Side-chain requirements of a minibinder against an archaeal GP-PDE domain-containing protein

The target is a GP-PDE domain-containing protein from Archaea, and the sequence used may represent a single domain of it.

Target sequence: MRNPGHRLGASGTILENTIEGFRESLRVSSESRFRYWEFDIRESSDGVLFVYHDDTIESGGTKIETANMGFGKIVEAGLEIGIRIPTFWEVVKELEDRDEPVMVEVKQISTDGARKEVIDALSSKPRWKVMATPERFEETFPLETRKRWKEEFDAAGVKVVRVGRHRVDLFKASESRVGWFIARPKWFFGI

The binder has 65 residues and meets the target with two helices.

Starting binder sequence: MMTREARIAERAAEADREYFARAREAARRYKERPDPESAAATRELIRDLEKISEERGRRRARIKQ

The predicted pose of the binder on its target:
């Protein structure tokens, strides 16, 4: 039922979304229910794509939004809680020579440089896709530039699909009122 | 006394302990720089972490041999 490749194979543990958790979890790719490796990406305040699930991390006893932290401080905060948070490119390098499908879930990306890095990393990898909730997709691709980004993702062959059982193409769905209305409500159409 | 599987697992755990020790040392050096939040300091930290990850990978591959 659940994909064992979630968060690089270590979902629900301290090692989720890490290279060491991934390397300890390689056997899950042989399970019959394995569908893909999946990991979550975010952007630091200084433009570094990194791999982490939550919006916040504890630093000095206080939860701080990672979007407001430079990557160096994010790594320090991670080590305080016993994890070594990787960059997006570290995970790409770890996975690129493998044959399994990969879903890169976008949690928070703010800059065009980071959007371009996602394209550059996935353009040569036909079994890799970007995944997002409709809300995160709207935040990642604001309406004013969305058509431009659709053209760039399409030209690179990089698919952006909805989180959930139905892998709706989000750029395509966002082009029409009906398509987007159907794509948005994850709770409405029964999961 | 130890099985081959247990010996491999113990060596892998040792490699991971070294990996975390080196990551903490890299973070400590980053924190102690005169310019710790600069782009240059951040790029150097990233390079250090990537090197440490590569060295861990090579060490773990040798253990399997």
């Amino acid at each position: 039922m659940r994909n064992p490749g979630h968060r690089l194979g270590a979902s629900g543990t301290i090692l989720e979304n890490t290279i060491e958790g991934f390397r300890e979890s390689l056997r899950v790719s042989s399970e019959s229910r394995f569908r893909y490796w999946e990991f979550d990406i975010r952007e630091s305040s200084d433009g570094v794509l990194f791999v982490y699930h939550d919006d916040t991390i504890e630093s000095g006893g206080t939860k701080i939004e990672t979007a407001n932290m430079g990557f160096g401080k994010i790594v320090e905060a991670g080590l305080e809680i016993g994890i070594r948070i990787p960059t997006f490119w570290e995970v790409v390098k770890e996975l690129e020579d493998r044959d399994e499908p990969v879903m890169v879930e976008v949690k928070q990306i703010s800059t065009d440089g980071a959007r371009k890095e996602v394209i550059d990393a996935l353009s040569s990898k036909p079994r890799w896709k970007v995944m997002a909730t409709p809300e995160r997709f709207e935040e990642t691709f604001p309406l004013e530039t969305r058509k431009r980004w659709k053209e760039e993702f399409d030209a690179a062959g990089v698919k952006v699909v909805r989180v959930g059982r139905h892998r709706v193409d989000l750029f395509k769905a966002s082009e029409s009122r009906v398509g987007w209305f159907i794509a948005r409500p994850k709770w409405f159409f029964g999961i | 006394m130890m099985t081959r599987e247990a010996r491999i697992a113990e060596r892998a755990a040792e490699a991971d302990r070294e990996y975390f020790a080196r990551a903490r040392e890299a973070a400590r050096r980053y924190k102690e720089r005169p310019d710790p939040e600069s782009a240059a300091a951040t790029r150097e930290l990233i390079r250090d972490l990537e090197k440490i990850s590569e060295e861990r990978g090579r060490r773990r591959a040798r253990i399997k041999q």

The site on the target combines nonpolar and charged surface. Helical residues Phe71, Val75 and Leu79 form a hydrophobic patch with Val48, on a strand, and Ile83, in a loop. Around them lie charged side chains, including Glu20, Arg23, Glu24, Asp46, Glu76, Arg84 and Lys93. All structures and outcomes described here are computed predictions, and no binding has been measured. Each candidate carries one or more swaps and is compared with the parent, the best design up to that point.

1. The first candidate combines D16E in helix 1 with E50Q in helix 2, and the modelled interface deteriorates sharply. In the parent, Asp16 sits near the like charge of target Glu24, while Glu50 rests against target Glu90. A longer acid at position 16 might aggravate the repulsion, but the candidate cannot be placed reliably on the target, and neither swap can be blamed alone.

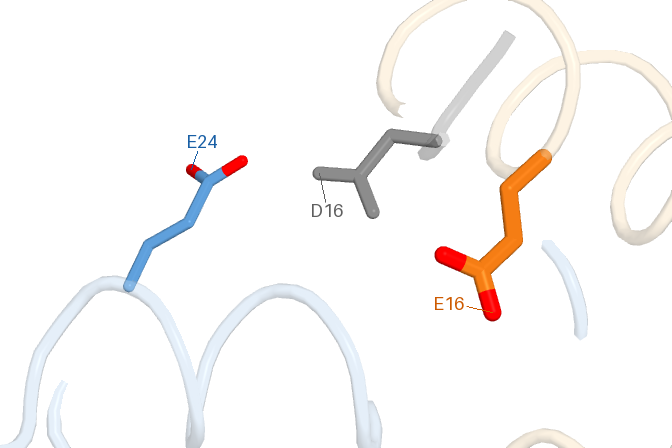
D16E beside target Glu24, overlaid on the parent's pose, with the old side chain in gray, the new one in orange and the target's residues in blue. Each close-up shows one of several predicted models, with close polar atoms joined by dashes; only those that persist from model to model count as bonds in the text.

2. With F20H and I46Y, the modelled interface again deteriorates severely. The parent's Phe20, in helix 1, lies against target Leu79 and Ile83, and its Ile46, in helix 2, fits among target Val48, Phe71 and Thr87. Histidine is more polar than phenylalanine and tyrosine bulkier than isoleucine, so either could account for the absence of a dependable binding mode.

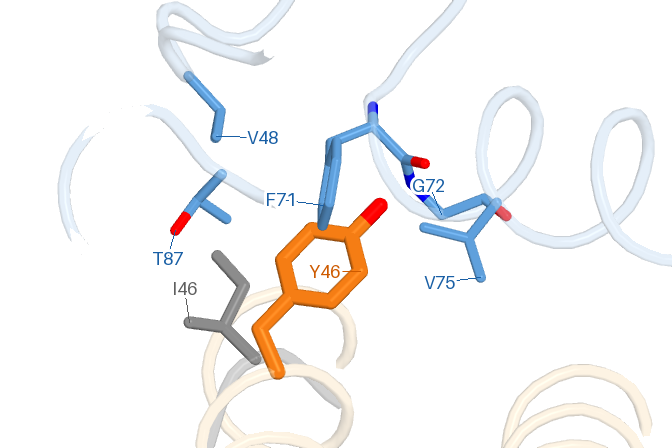
I46Y superimposed on the parent's pose, near target Val48, Phe71 and Thr87.

3. F20K alone causes a large deterioration of the modelled interface. A flexible, charged side chain replaces the ring that covers target Leu79 and Ile83, and the binder's position becomes uncertain. This single swap suggests that the patch needs a broad nonpolar partner.

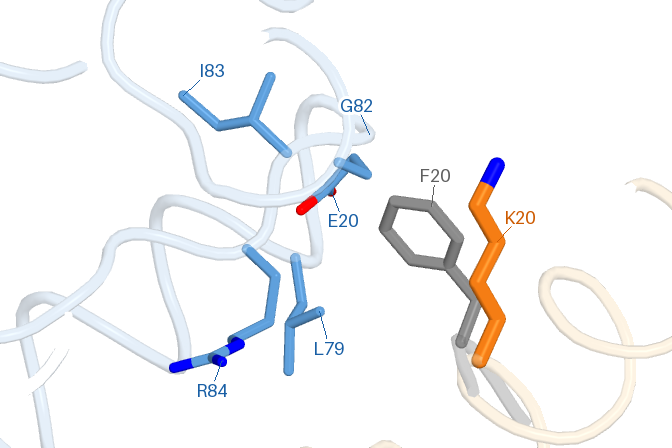
F20K laid onto the parent's pose, with target Leu79, Ile83 and Arg84.

4. The modelled interface deteriorates when F20R is paired with E50N. The swaps remove the ring facing target Leu79 and Ile83 and shorten the side chain beside target Glu90, and no trustworthy pose emerges. Arginine probably suits the nonpolar patch poorly, although the contacts do not explain why the loss is smaller than with lysine.

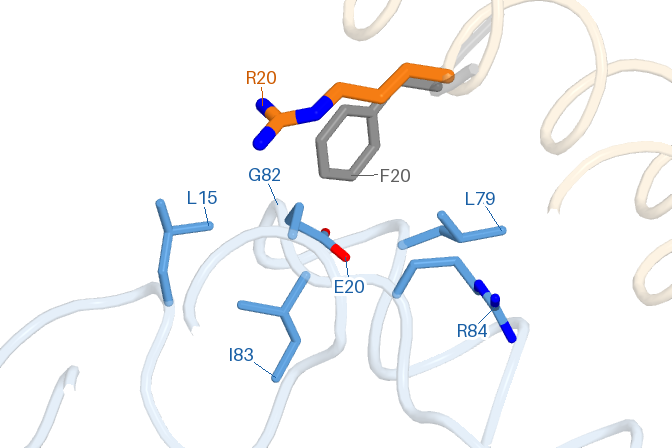
F20R in the frame of the parent's pose, with target Glu20, Leu79, Ile83 and Arg84.

5. With A23I, in helix 1, the modelled interface improves greatly. Alanine reaches only target Leu79, whereas isoleucine touches both Leu79 and Arg84; on the other helix, binder Leu49 gains contact with target Phe71. The larger, branched side chain plausibly fills space that a methyl group leaves open. This candidate becomes the parent.

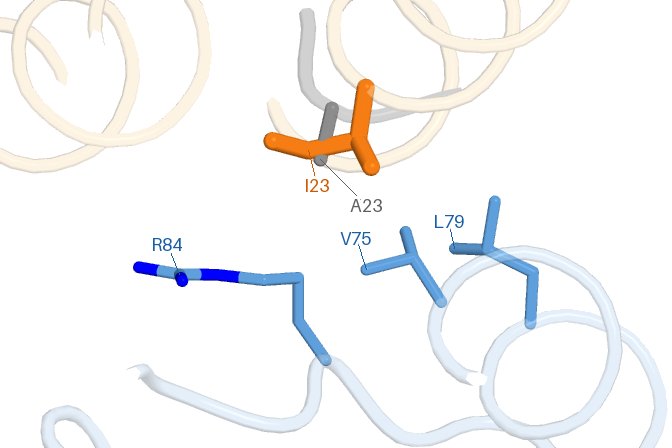
A23I with target Val75, Leu79 and Arg84.

6. Adding A27L and I52L improves the modelled interface. In helix 1, Ala27 only grazes target Glu76 and Leu79, while leucine settles against both and against Val75. Position 52, in helix 2, has no persistent target contact with either side chain. Elsewhere, binder Lys31 gains a salt bridge to target Glu76 and binder Ser53 a backbone hydrogen bond to target Arg23, although Leu49 loses touch with target Phe71. The contacts point to Leu27 as the likelier cause, but no candidate separates the swaps. Both are carried forward, together with A23I.

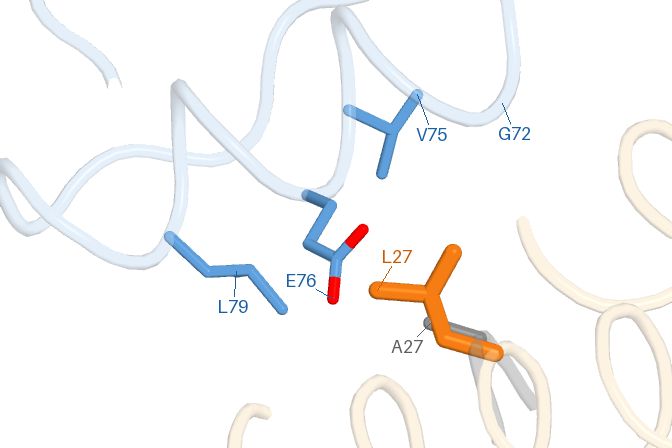
A27L with target Gly72, Val75, Glu76 and Leu79.

7. A12L and T42V together make the modelled interface deteriorate steeply. The parent's Ala12, in helix 1, makes no lasting contact with the target, but Thr42, in helix 2, hydrogen-bonds to target Asp46 and leans on Phe71. Valine has nearly the shape of threonine without its hydroxyl. Loss of that bond may be why the candidate finds no settled position, though an effect of Leu12 cannot be excluded.

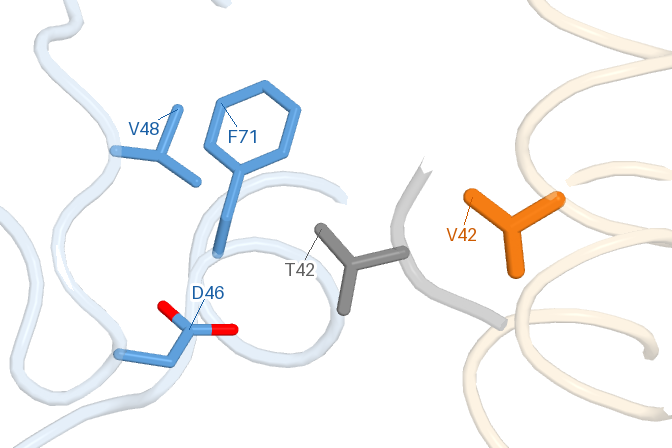
T42V overlaid on the parent's pose, beside target Asp46, Val48 and Phe71.

8. In the candidate bearing F20L and T42S, the modelled interface deteriorates. Phe20 in the parent covers target Leu79, Gly82 and Ile83, whereas leucine merely brushes the first two. Ser42 preserves the hydrogen bond to target Asp46 but, lacking threonine's methyl group, gives up Phe71. Thinner packing at either position could explain the result, which a new contact between binder Leu27 and target Gly72 does not offset.

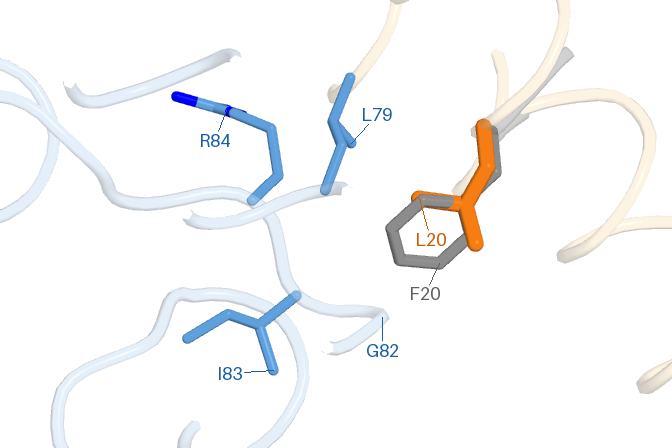
F20L with target Leu79, Gly82, Ile83 and Arg84.

9. R56L, in helix 2, leaves the modelled interface essentially unchanged. Arginine lies against target Glu20 but also near the positive charge of Arg23, and leucine only skims the two. Binder Leu49 regains target Phe71, while binder Leu27 loses target Val75 and Leu79. Relief of repulsion may roughly balance the lost packing, and the parent is retained.

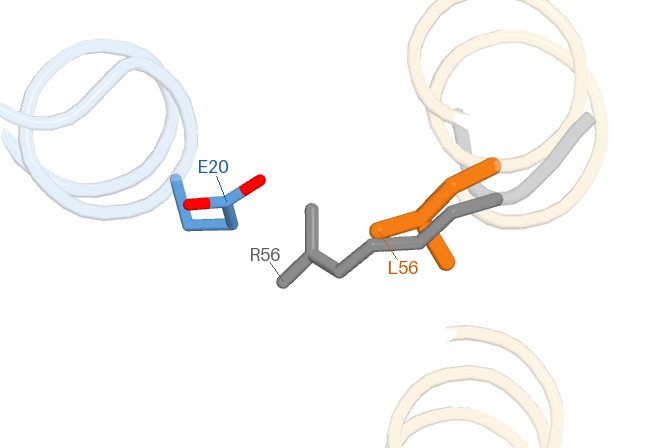
R56L beside target Glu20.

10. The adjacent helix 1 swaps Y19H and F20V bring a severe deterioration of the modelled interface. Tyr19 in the parent hydrogen-bonds to target Glu20 and Arg84, which the shorter histidine may be unable to reach. Valine offers target Leu79, Gly82 and Ile83 less surface than phenylalanine and is less favorable in a helix. The candidate has no reliable pose, and the two effects cannot be separated.

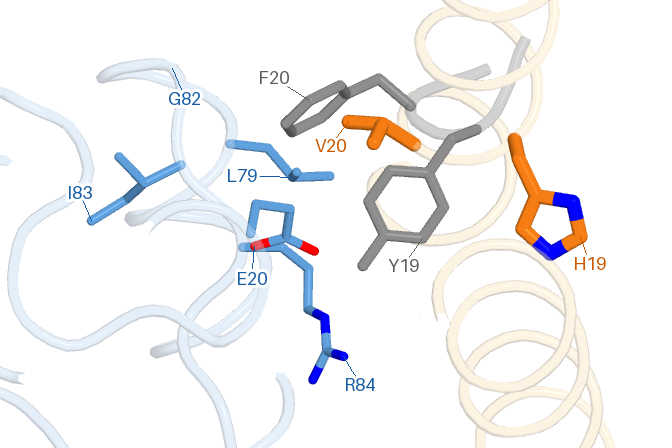
Y19H and F20V superimposed on the parent's pose, with target Glu20, Leu79, Ile83 and Arg84.

11. The modelled interface holds about level with R60H. Arg60, late in helix 2, forms a salt bridge with target Glu24, whereas histidine makes no consistent contact. The bridge seems to contribute little, as is common for ion pairs exposed to water. The swap is not carried forward.

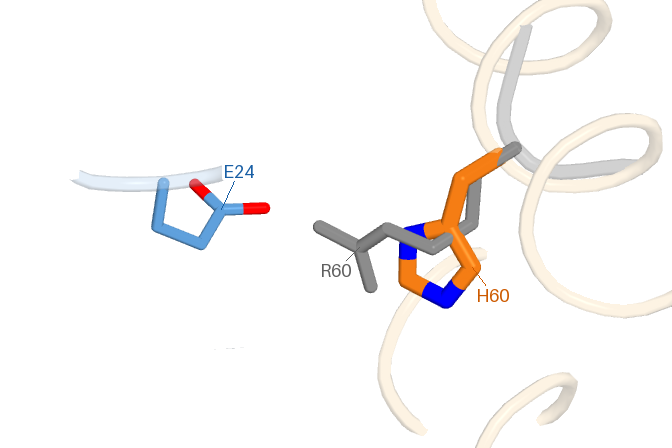
R60H beside target Glu24.

12. Under the single swap L49S, the modelled interface deteriorates drastically. The parent's Leu49, in helix 2, rests on target Val75 and Arg84; with a small, polar serine there, the binder can no longer be positioned with confidence. Leucine's nonpolar bulk therefore appears central to the interface.

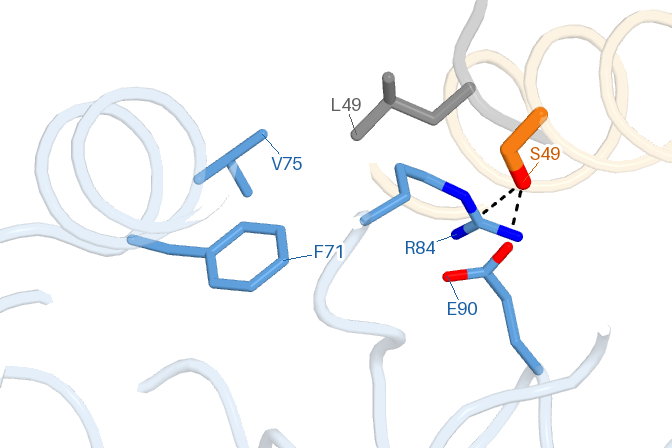
L49S with target Phe71, Val75, Arg84 and Glu90.

13. Combining L49D with E54Q also makes the modelled interface deteriorate greatly. Aspartate puts a charge where leucine meets target Val75, and glutamine removes the charge with which Glu54, in helix 2, pairs with target Lys93. No credible pose remains, despite the nearness of target Arg84 as a possible partner for the acid. Losing leucine may be sufficient, as L49S suggests, so the cost of E54Q is unknown.

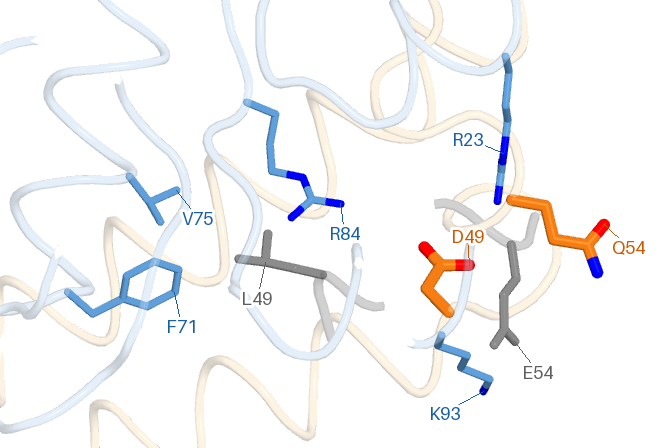
L49D and E54Q laid onto the parent's pose, with target Val75, Arg84 and Lys93.

14. For L49Q with E50S, the deterioration of the modelled interface is again large. Glutamine is closer to leucine in size but presents a polar amide to target Val75, while serine probably falls short of target Glu90, which Glu50 touches. The placement is too uncertain to yield new contacts. The result fits a need for hydrophobicity at position 49 without isolating it.

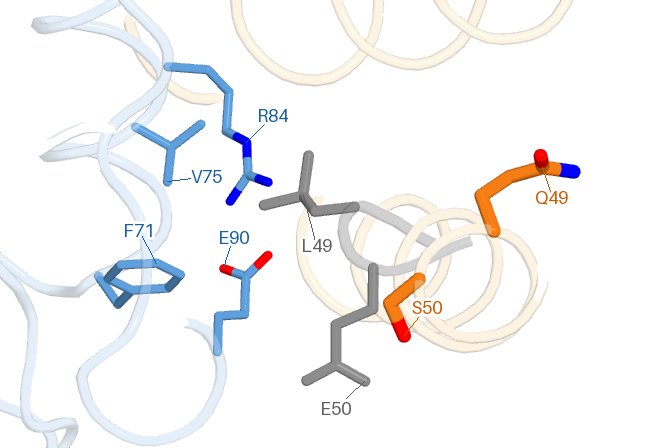
L49Q and E50S overlaid on the parent's pose, with target Val75, Arg84 and Glu90.

15. When L49W accompanies G57E, the modelled interface deteriorates sharply. Tryptophan is hydrophobic but may be too large for the space leucine occupies by target Val75 and Arg84. Gly57, further along helix 2, makes only glancing contact with target Arg23, and a glutamate there could either attract or crowd it. The binder has no well-defined pose, and either swap could be responsible.

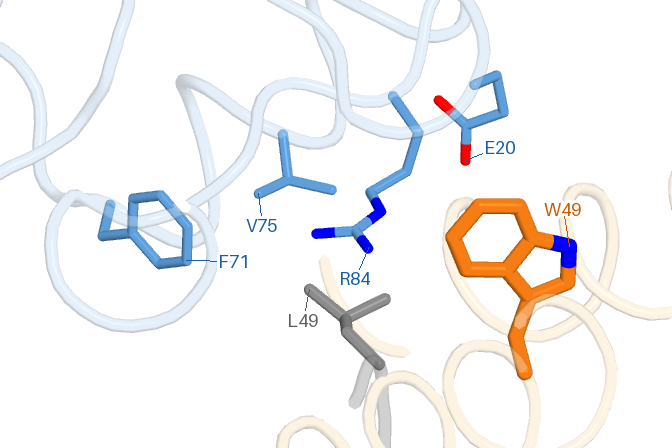
L49W superimposed on the parent's pose, with target Phe71, Val75 and Arg84.

The best design overall is candidate 6, which carries A23I, A27L and I52L. Its interface is confidently predicted and greatly improved over that of the starting binder.

Final binder sequence: MMTREARIAERAAEADREYFARIREALRRYKERPDPESAAATRELIRDLEKLSEERGRRRARIKQ

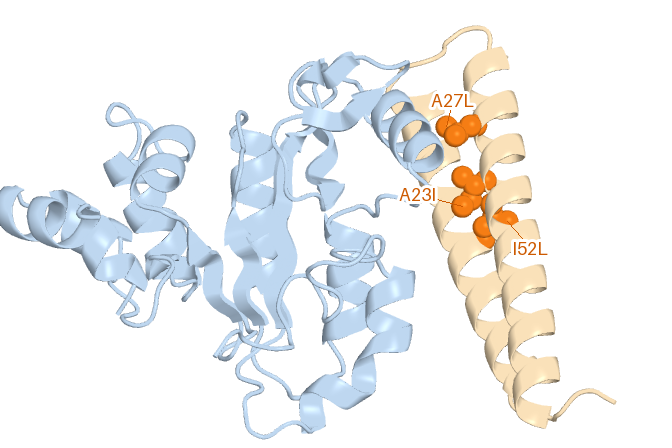
The whole final complex, with the target in pale blue, the binder in pale orange and the side chains that differ from the start as orange spheres.

Against this target, the predictions favor a closely fitted hydrophobic face spanning both binder helices. Helix 1 does best with phenylalanine at position 20, isoleucine at 23 and probably leucine at 27, all gathered around target Leu79. Helix 2 supplies Leu49 against target Val75 and Arg84, and Ile46 against target Val48 and Phe71. The binder's hydrogen-bonding Tyr19 and Thr42 also appear worth keeping, although the evidence for them, as for Ile46, comes only from paired swaps. At the margin, binder Arg56 and Arg60 each tolerate the one replacement tried. The predictions disfavor charged, polar or smaller side chains at positions 20 and 49 and, less certainly, bulky aromatic ones at 46 and 49.